Target, a bacterial CPXCG motif-containing cysteine-rich protein: MATTVDNYFQAGWRDQQHTCAACEWKGSSRAMVMELAEDVTEYDCPVCENPLLIVVHPDIDQVQAAAASGNEEAQQQLEIIASFPRPD

Starting binder, a 122-residue nanobody: QVQLQESGGGLVQPGGSLRLSCAASGFTVSDSLLSWVRQAPGEGREWVSYIDDSGGDDYYARSVKGRFTIARDNVKNTLYLLMDSLKSDDTAVYYCARGIAFLRGREGLLHWGQGTQVTVSS

In silico complex, binder last:
């Protein structure tokens, strides 16, 4: 079963080491095959494509909370959102 | 003013190649999360490629991996998409975008350019 990150702004998930149970490949999400979906990004083993990591996309409340706590990526994202609003 | 302007699209035969450019102003491409996104007529937006601000790592959608290459030129403050082995399914308007590629509940939240048309037709 793939590991899930449900807080996109949590430090360290990009550097977390994973081991593929199917083929024993080891590495971080930086070396995985990325597949973007509507609500999640899936990271798959680069050797056998077994899903290893699911990162849930942040919602606006999570961006606001992270920005209020000092997260610079979240603060920059709020600036982008405010400058380029889109109707729902 | 913060702007993104795409160029380099055109009509190309299947199997052909194109290089798209995204000229950035008002911010530095080396410090930004940047993506290419495409939209075919009557379809939703499809993420194509993304380049990480921390080390130049690049990521691709499965449908384009091995055929497309994302790159940036920090001197020219420009993002590129090198497209090889083009297929009719690649026909779309291509946009460059800044920021987190996707937020839940909001498609197209990224800072976008105006787009450049790529048409792959025999």
């Amino acid at each position: 079963m793939a590991t899930t990150v449900d807080n996109y702004f949590q430090a360290g998930w990009r550097d977390q080491q994973h081991t593929c149970a199917a083929c024993e490949w080891k590495g971080s999400s930086r070396a995985m095959v990325m597949e973007l979906a509507e609500d999640v990004t899936e990271y798959d083993c680069p050797v056998c494509e077994n899903p290893l990591l699911i990162v849930v996309h942040p919602d606006i409340d999570q961006v606001q909370a992270a920005a209020a706590s000092g997260n610079e990526e979240a603060q920059q994202q709020l600036e982008i959102i405010a400058s380029f609003p889109r109707p729902d | 003013q913060v702007q993104l302007q795409e160029s380099g699209g055109g009509l190309v035969q299947p199997g052909g190649s194109l290089r798209l450019s995204c000229a950035a102003s008002g911010f530095t491409v080396s410090d930004s999360l940047l993506s290419w996104v495409r939209q075919a007529p009557g379809e939703g937006r499809e993420w194509v490629s993304y380049i990480d601000d921390s080390g130049g790592d690049d990521y691709y959608a499965r449908s384009v991996k091995g055929r497309f290459t994302i790159a940036r030129d920090n001197v020219k403050n420009t993002l590129y998409l090198l497209m090889d082995s083009l297929k009719s399914d690649d026909t779309a308007v291509y946009y460059c975008a800044r920021g987190i590629a996707f937020l839940r509940g909001r498609e197209g939240l990224l800072h976008w350019g105006q787009g450049t048309q790529v048409t792959v037709s025999s």

The site is largely acidic, with hydrophobic patches. The binder's CDR3 lies across target F9, H57 to D59, and the helical stretch from E73 to I81, while its CDR2 and framework meet the strands bearing M34, L36 and Y43. Numbering is sequential along each chain and follows no antibody scheme. Every structure and outcome here is a model's prediction, not an experimental result.

## Step 1: D31->S and D52->S

Serines replace two binder aspartates, in CDR1 and CDR2, neither in steady contact with the target. The pair improves predicted binding and becomes the baseline. S31 makes a backbone hydrogen bond to target Q76, S52 grazes target R14, and binder D57 gains a salt bridge to R14. Shedding negative charge near an acidic target plausibly helps, though neither substitution is tested alone.

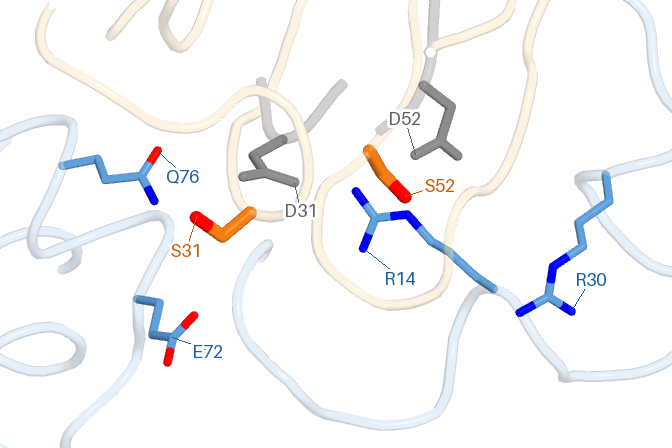
D31->S and D52->S, with old side chains in gray, new ones in orange, and target R14, R30, E72 and Q76 in blue. The close-ups each come from a single predicted structure, whose polar contacts are dashed; the discussion ignores those that don't recur across predictions.

## Step 2: L33->D and I100->V

Binder L33 rests against target E73, while I100 contacts target F9, P58, E73 and Q77, with a backbone hydrogen bond to Q77. The variant is predicted to engage the target far less strongly than the baseline and is dropped. It has no reliable bound position. Placing an acid beside E73 and shrinking a hydrophobic anchor could both contribute.

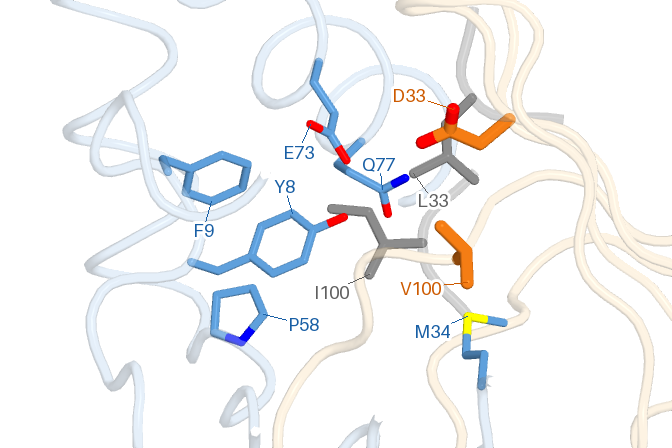
L33->D and I100->V, with target F9, P58, E73 and Q77.

## Step 3: I100->H and L110->I

Histidine replaces the same binder anchor, and isoleucine replaces L110, which only brushes target I80 and F84. For modelled binding, the pair is highly detrimental, so the baseline stays. No dependable complex emerges. A polar ring may be a poor match for target F9 and P58.

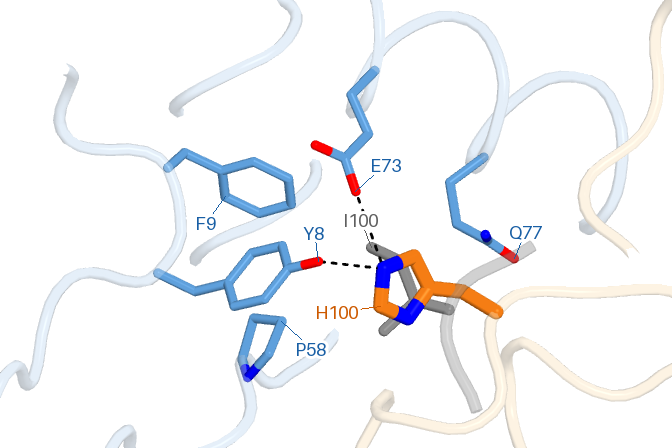
I100->H, with target Y8, F9, P58 and Q77.

## Step 4: D57->G and L103->I

Binder D57 forms salt bridges with target R14 and R30, and L103 leans on target P58. Predicted affinity goes down, and neither substitution is kept. I103 reaches target D59, V63 and Q77, but G57 only skims R30. Losing the salt bridges probably outweighs any new packing.

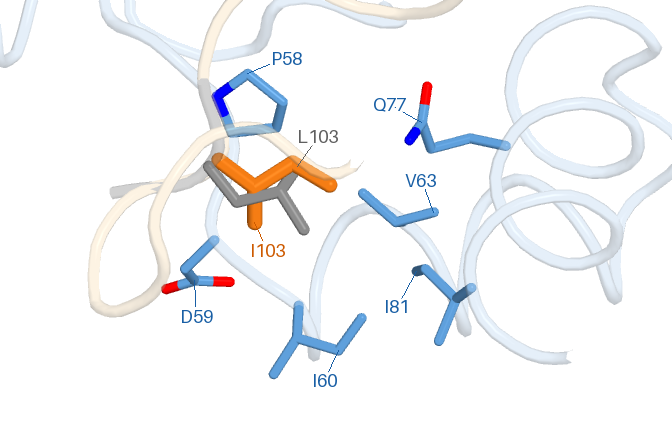
L103->I, with target P58, D59, V63 and Q77.

## Step 5: I100->V and R104->V

Binder I100 sits against target F9 and P58. R104 pairs with target D59 and hydrogen bonds to Q62 and the backbone of H57 and P58. With both changed to valine, computed affinity worsens sharply, and the baseline stands. The binder cannot be placed with confidence. Valine lacks arginine's charge and reach, a likely cost, although I100->V may share the blame.

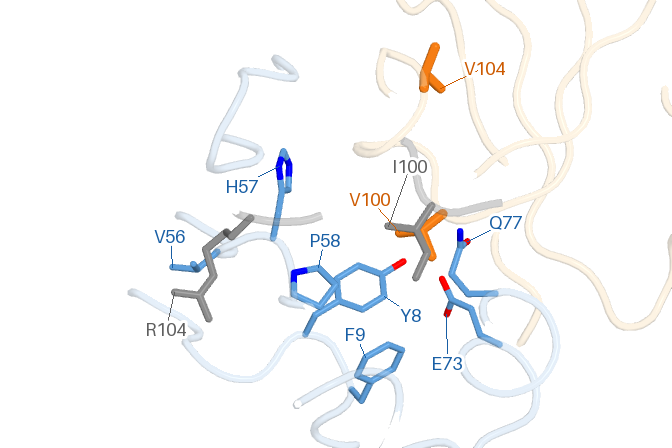
R104->V and I100->V laid onto the earlier design's pose, with target F9, H57, P58 and Q77.

## Step 6: S31->T and D53->G

Binder S31 has a backbone hydrogen bond to target Q76, and D53 lies near the like charge of target E73. Against the baseline, the variant is predicted to bind far tighter, and both substitutions carry forward. T31 settles against target E72, while G53 just meets E73. Binder Y50 and Y59 gain hydrogen bonds to target R14, as does R98 to target Q76, although D57 loses its bridge to R14. Relief of charge repulsion is a likely contributor.

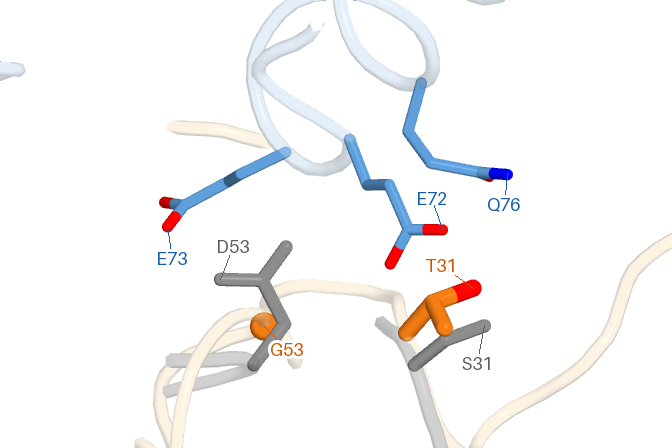
S31->T and D53->G, with target E72, E73 and Q76.

## Step 7: D58->T and I100->F

Binder D58 grazes target R30, and I100 contacts target F9, P58 and Q77. These substitutions improve predicted binding, giving a new baseline. F100 keeps those contacts and the backbone hydrogen bond to Q77, and adds target Y8. Binder G53 gains a backbone hydrogen bond to target E73, while T58 stays peripheral. A larger nonpolar ring probably fills this aromatic patch better, though removing the acid at 58 may also help.

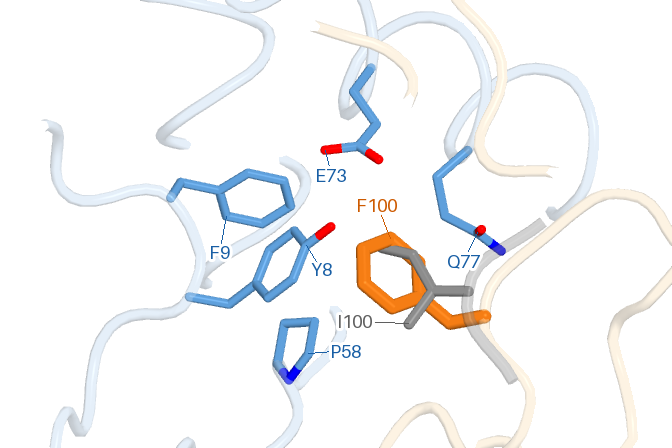
I100->F, with target Y8, F9, P58 and Q77.

## Step 8: F27->I and F102->P

Binder F27 lightly touches target Q76, while F102 spans target L36, A37, E38 and H57, with a backbone hydrogen bond to H57. The variant is expected to engage the target less strongly than the baseline and is set aside. I27 makes no lasting contact, and P102 retains only packing against H57. Proline has neither a broad aromatic face nor a backbone NH, which may explain the loss.

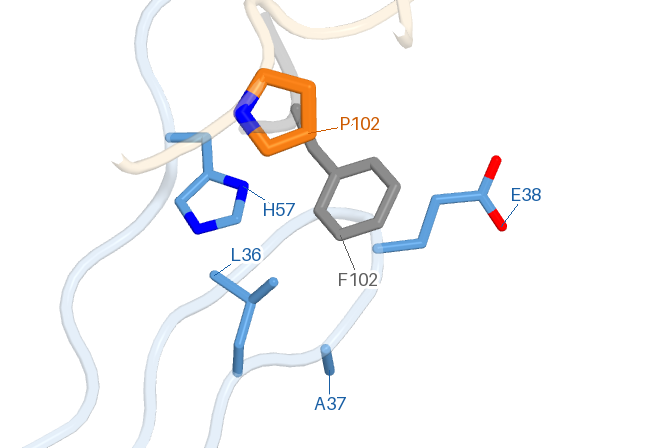
F102->P, with target L36, A37, E38 and H57.

## Step 9: T58->Y and L103->M

Binder T58 skims target R30, and L103 lies against target P58 and I81. As far as predicted binding goes, the pair is detrimental, and the baseline holds. Y58 remains marginal. M103 keeps I81 but trades P58 for target I60, V63 and Q77, and binder R106 loses contact with I60. Both replacements for L103 give up P58, suggesting that leucine's shape matters.

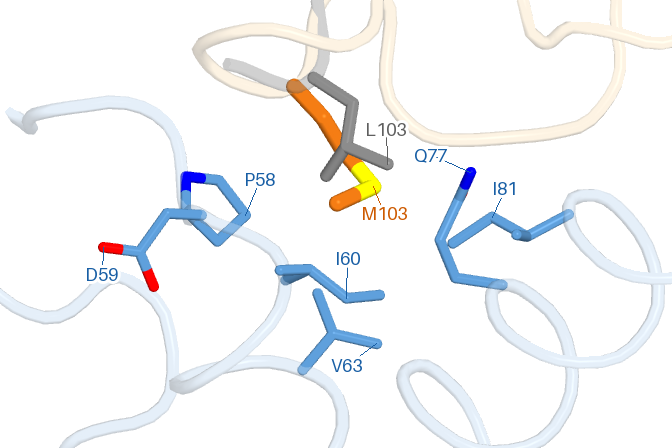
L103->M, with target P58, I60, V63, Q77 and I81.

## Step 10: G53->W and H111->V

Binder G53 hydrogen bonds through its backbone to target E73, while H111 contacts target I80 and F84 and hydrogen bonds to S83. Modelled affinity falls steeply, and both substitutions are discarded. The variant has no trustworthy binding pose. Tryptophan may crowd the target helix, and valine cannot supply histidine's side-chain hydrogen bonding.

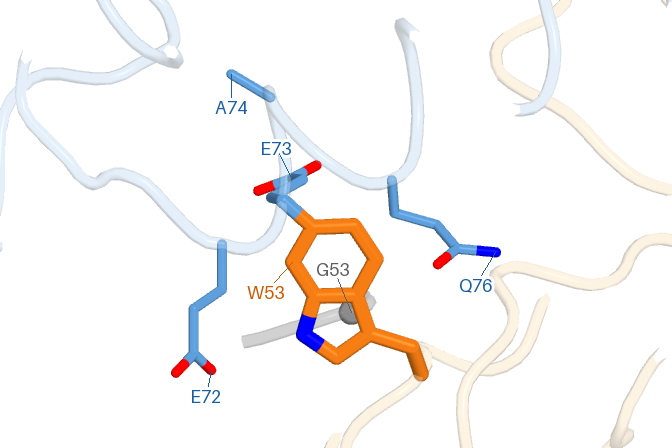
G53->W, with target E72, E73, A74 and Q76.

## Step 11: Y50->D and Y59->G

Both binder tyrosines lie against target M34 and hydrogen bond to target R14. Y50 also bonds to target Y43, and Y59 to target S29. Computed affinity worsens greatly, leaving the baseline unchanged. D50 and G59 keep only a glancing contact with M34. The likely cause is the joint loss of aromatic packing and hydrogen bonds.

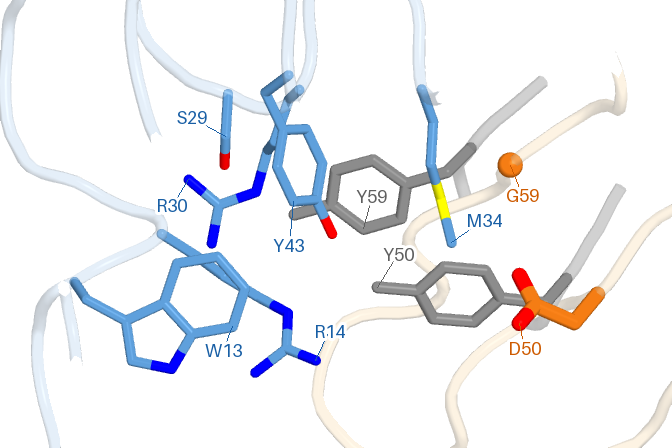
Y50->D and Y59->G, with target R14, S29, M34 and Y43.

## Step 12: S54->N and G99->S

Binder S54 is in faint contact with target E73, as G99 is with target Q77 and I80. Compared with the baseline, the variant is predicted to bind more weakly and is not kept. N54 gains hydrogen bonds to target N71 and E73, and S99 stays marginal. Binder F100, however, loses target F9 and P58 while picking up L36. A side chain at 99 may displace this neighbouring anchor.

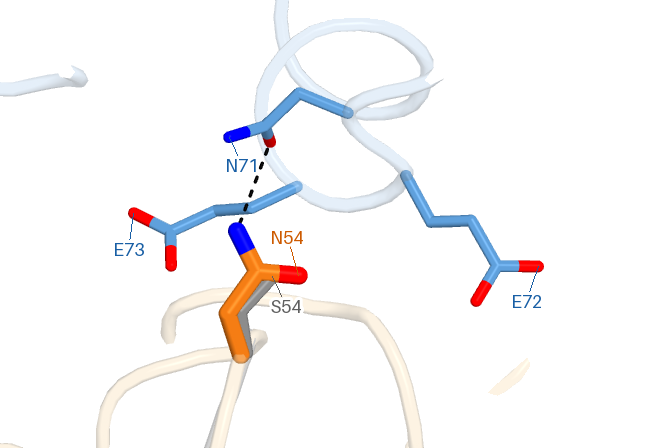
S54->N, with target N71, E72 and E73.

## Step 13: Y50->F and L110->I

Binder Y50 contacts target M34 and hydrogen bonds to R14 and Y43, while L110 brushes target I80 and F84. The pair weakens predicted binding, so the baseline remains. F50 packs against target M34 and L36 without the hydrogen bonds, and I110 behaves much like leucine. The missing hydroxyl is the likelier cause. Since L110->I permits a bound pose here, I100->H also looks like the main problem in step 3.

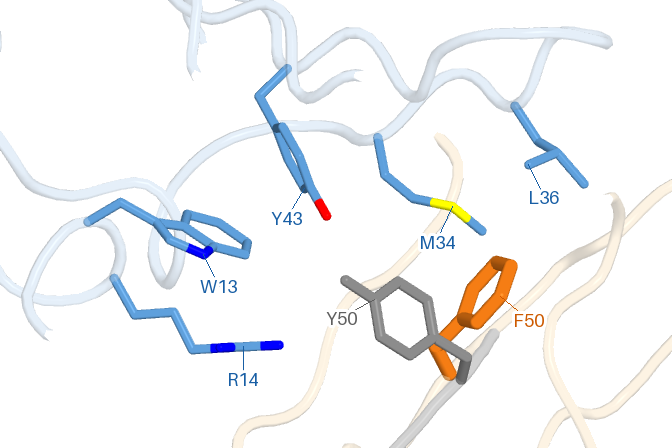
Y50->F, with target R14, M34, L36 and Y43.

## Step 14: Y59->H and F102->R

Binder Y59 contacts target R14, S29, M34 and Y43, and F102 covers target L36 to E38 and H57. The modelled variant engages the target far less strongly than the baseline and is dropped. H59 bonds to the S29 backbone and touches target R30, M34 and Y43, but loses R14. R102 keeps only packing against H57. Lost hydrogen bonding and lost hydrophobic cover probably add together.

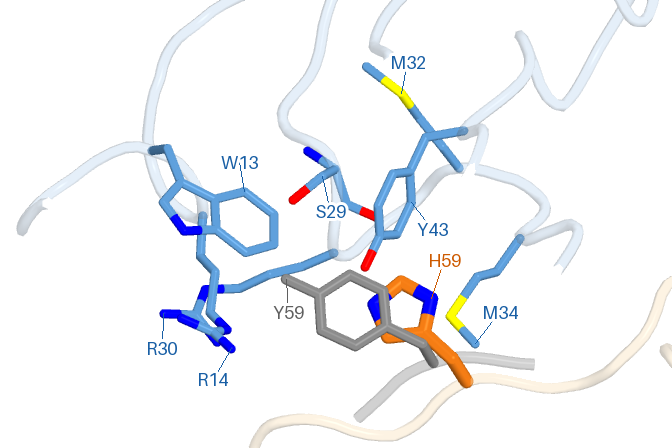
Y59->H, with target R14, S29, R30, M34 and Y43.

## Step 15: S54->I and Y59->W

Binder S54 grazes target E73, and Y59 hydrogen bonds to target R14 and S29. For predicted binding, these substitutions are strongly detrimental, and neither is retained. I54 rests on E73. W59 packs against target M34 and bonds to its backbone but loses R14, S29 and Y43. Binder Y50 also loses its bond to R14, and Y60 its backbone pairing with M34, suggesting that the bulkier ring disturbs its neighbours.

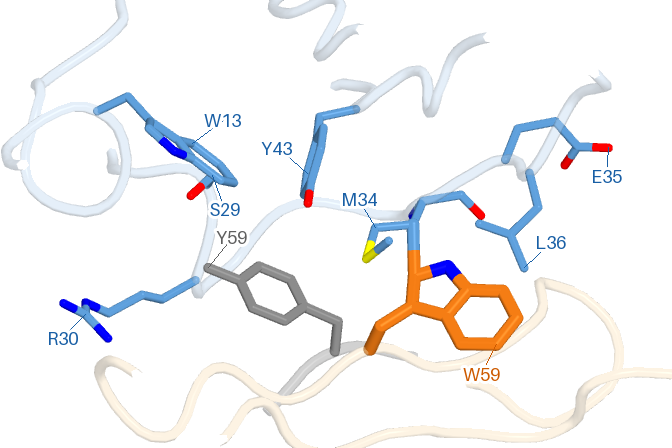
Y59->W, with target S29, M34 and Y43.

## Step 16: T31->G and Y50->W

Binder T31 touches target E72 and hydrogen bonds to Q76, while Y50 bonds to target R14 and Y43 and lies on M34. Expected affinity is much worse, and the baseline stays. G31 scarcely reaches the helix, and W50 contacts target L36 in place of tyrosine's partners. As with aspartate and phenylalanine at 50, the lost hydrogen bonds probably matter, here alongside the loss of threonine's contacts.

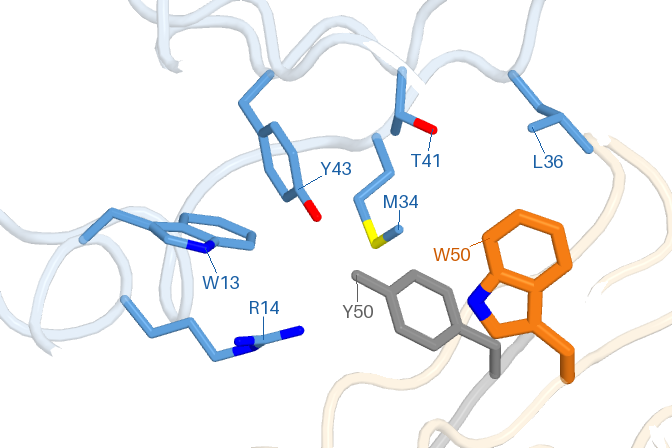
Y50->W, with target R14, M34, L36 and Y43.

## What the predictions favor

The best design in the series comes from step 7 and is predicted to bind far better than the start. It carries D31->T, D52->S, D53->G, D58->T and I100->F.

Final sequence: QVQLQESGGGLVQPGGSLRLSCAASGFTVSTSLLSWVRQAPGEGREWVSYISGSGGDTYYARSVKGRFTIARDNVKNTLYLLMDSLKSDDTAVYYCARGFAFLRGREGLLHWGQGTQVTVSS

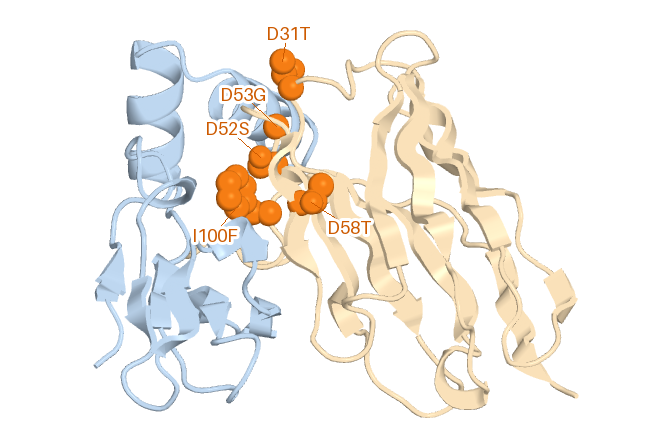
The final complex, with the target in pale blue, the binder in pale orange, and side chains that differ from the start as orange spheres.

In this confidently modelled interface, CDR3 supplies hydrophobic anchors and a well-placed charge. The predictions favor a nonpolar aromatic at binder position 100 against target Y8, F9 and P58, another at 102 across target L36 and H57, leucine at 103 against target P58 and I81, and arginine at 104 for target D59. Along the target helix, they support keeping binder T31, L33 and H111, with glycine at 53 beside target E73.

In CDR2, they favor tyrosines at binder positions 50 and 59, which combine packing on target M34 with hydrogen bonds to R14, and an aspartate at 57 facing target R14 and R30. Because substitutions come in pairs throughout, these individual preferences remain inferences.

The predictions argue against acids near target E73, tryptophan at binder positions 50, 53 or 59, and small or polar replacements for the hydrophobic CDR3 anchors. New contacts at the edge appear to be a poor trade when they come with a displaced F100 or broken tyrosine hydrogen bonds.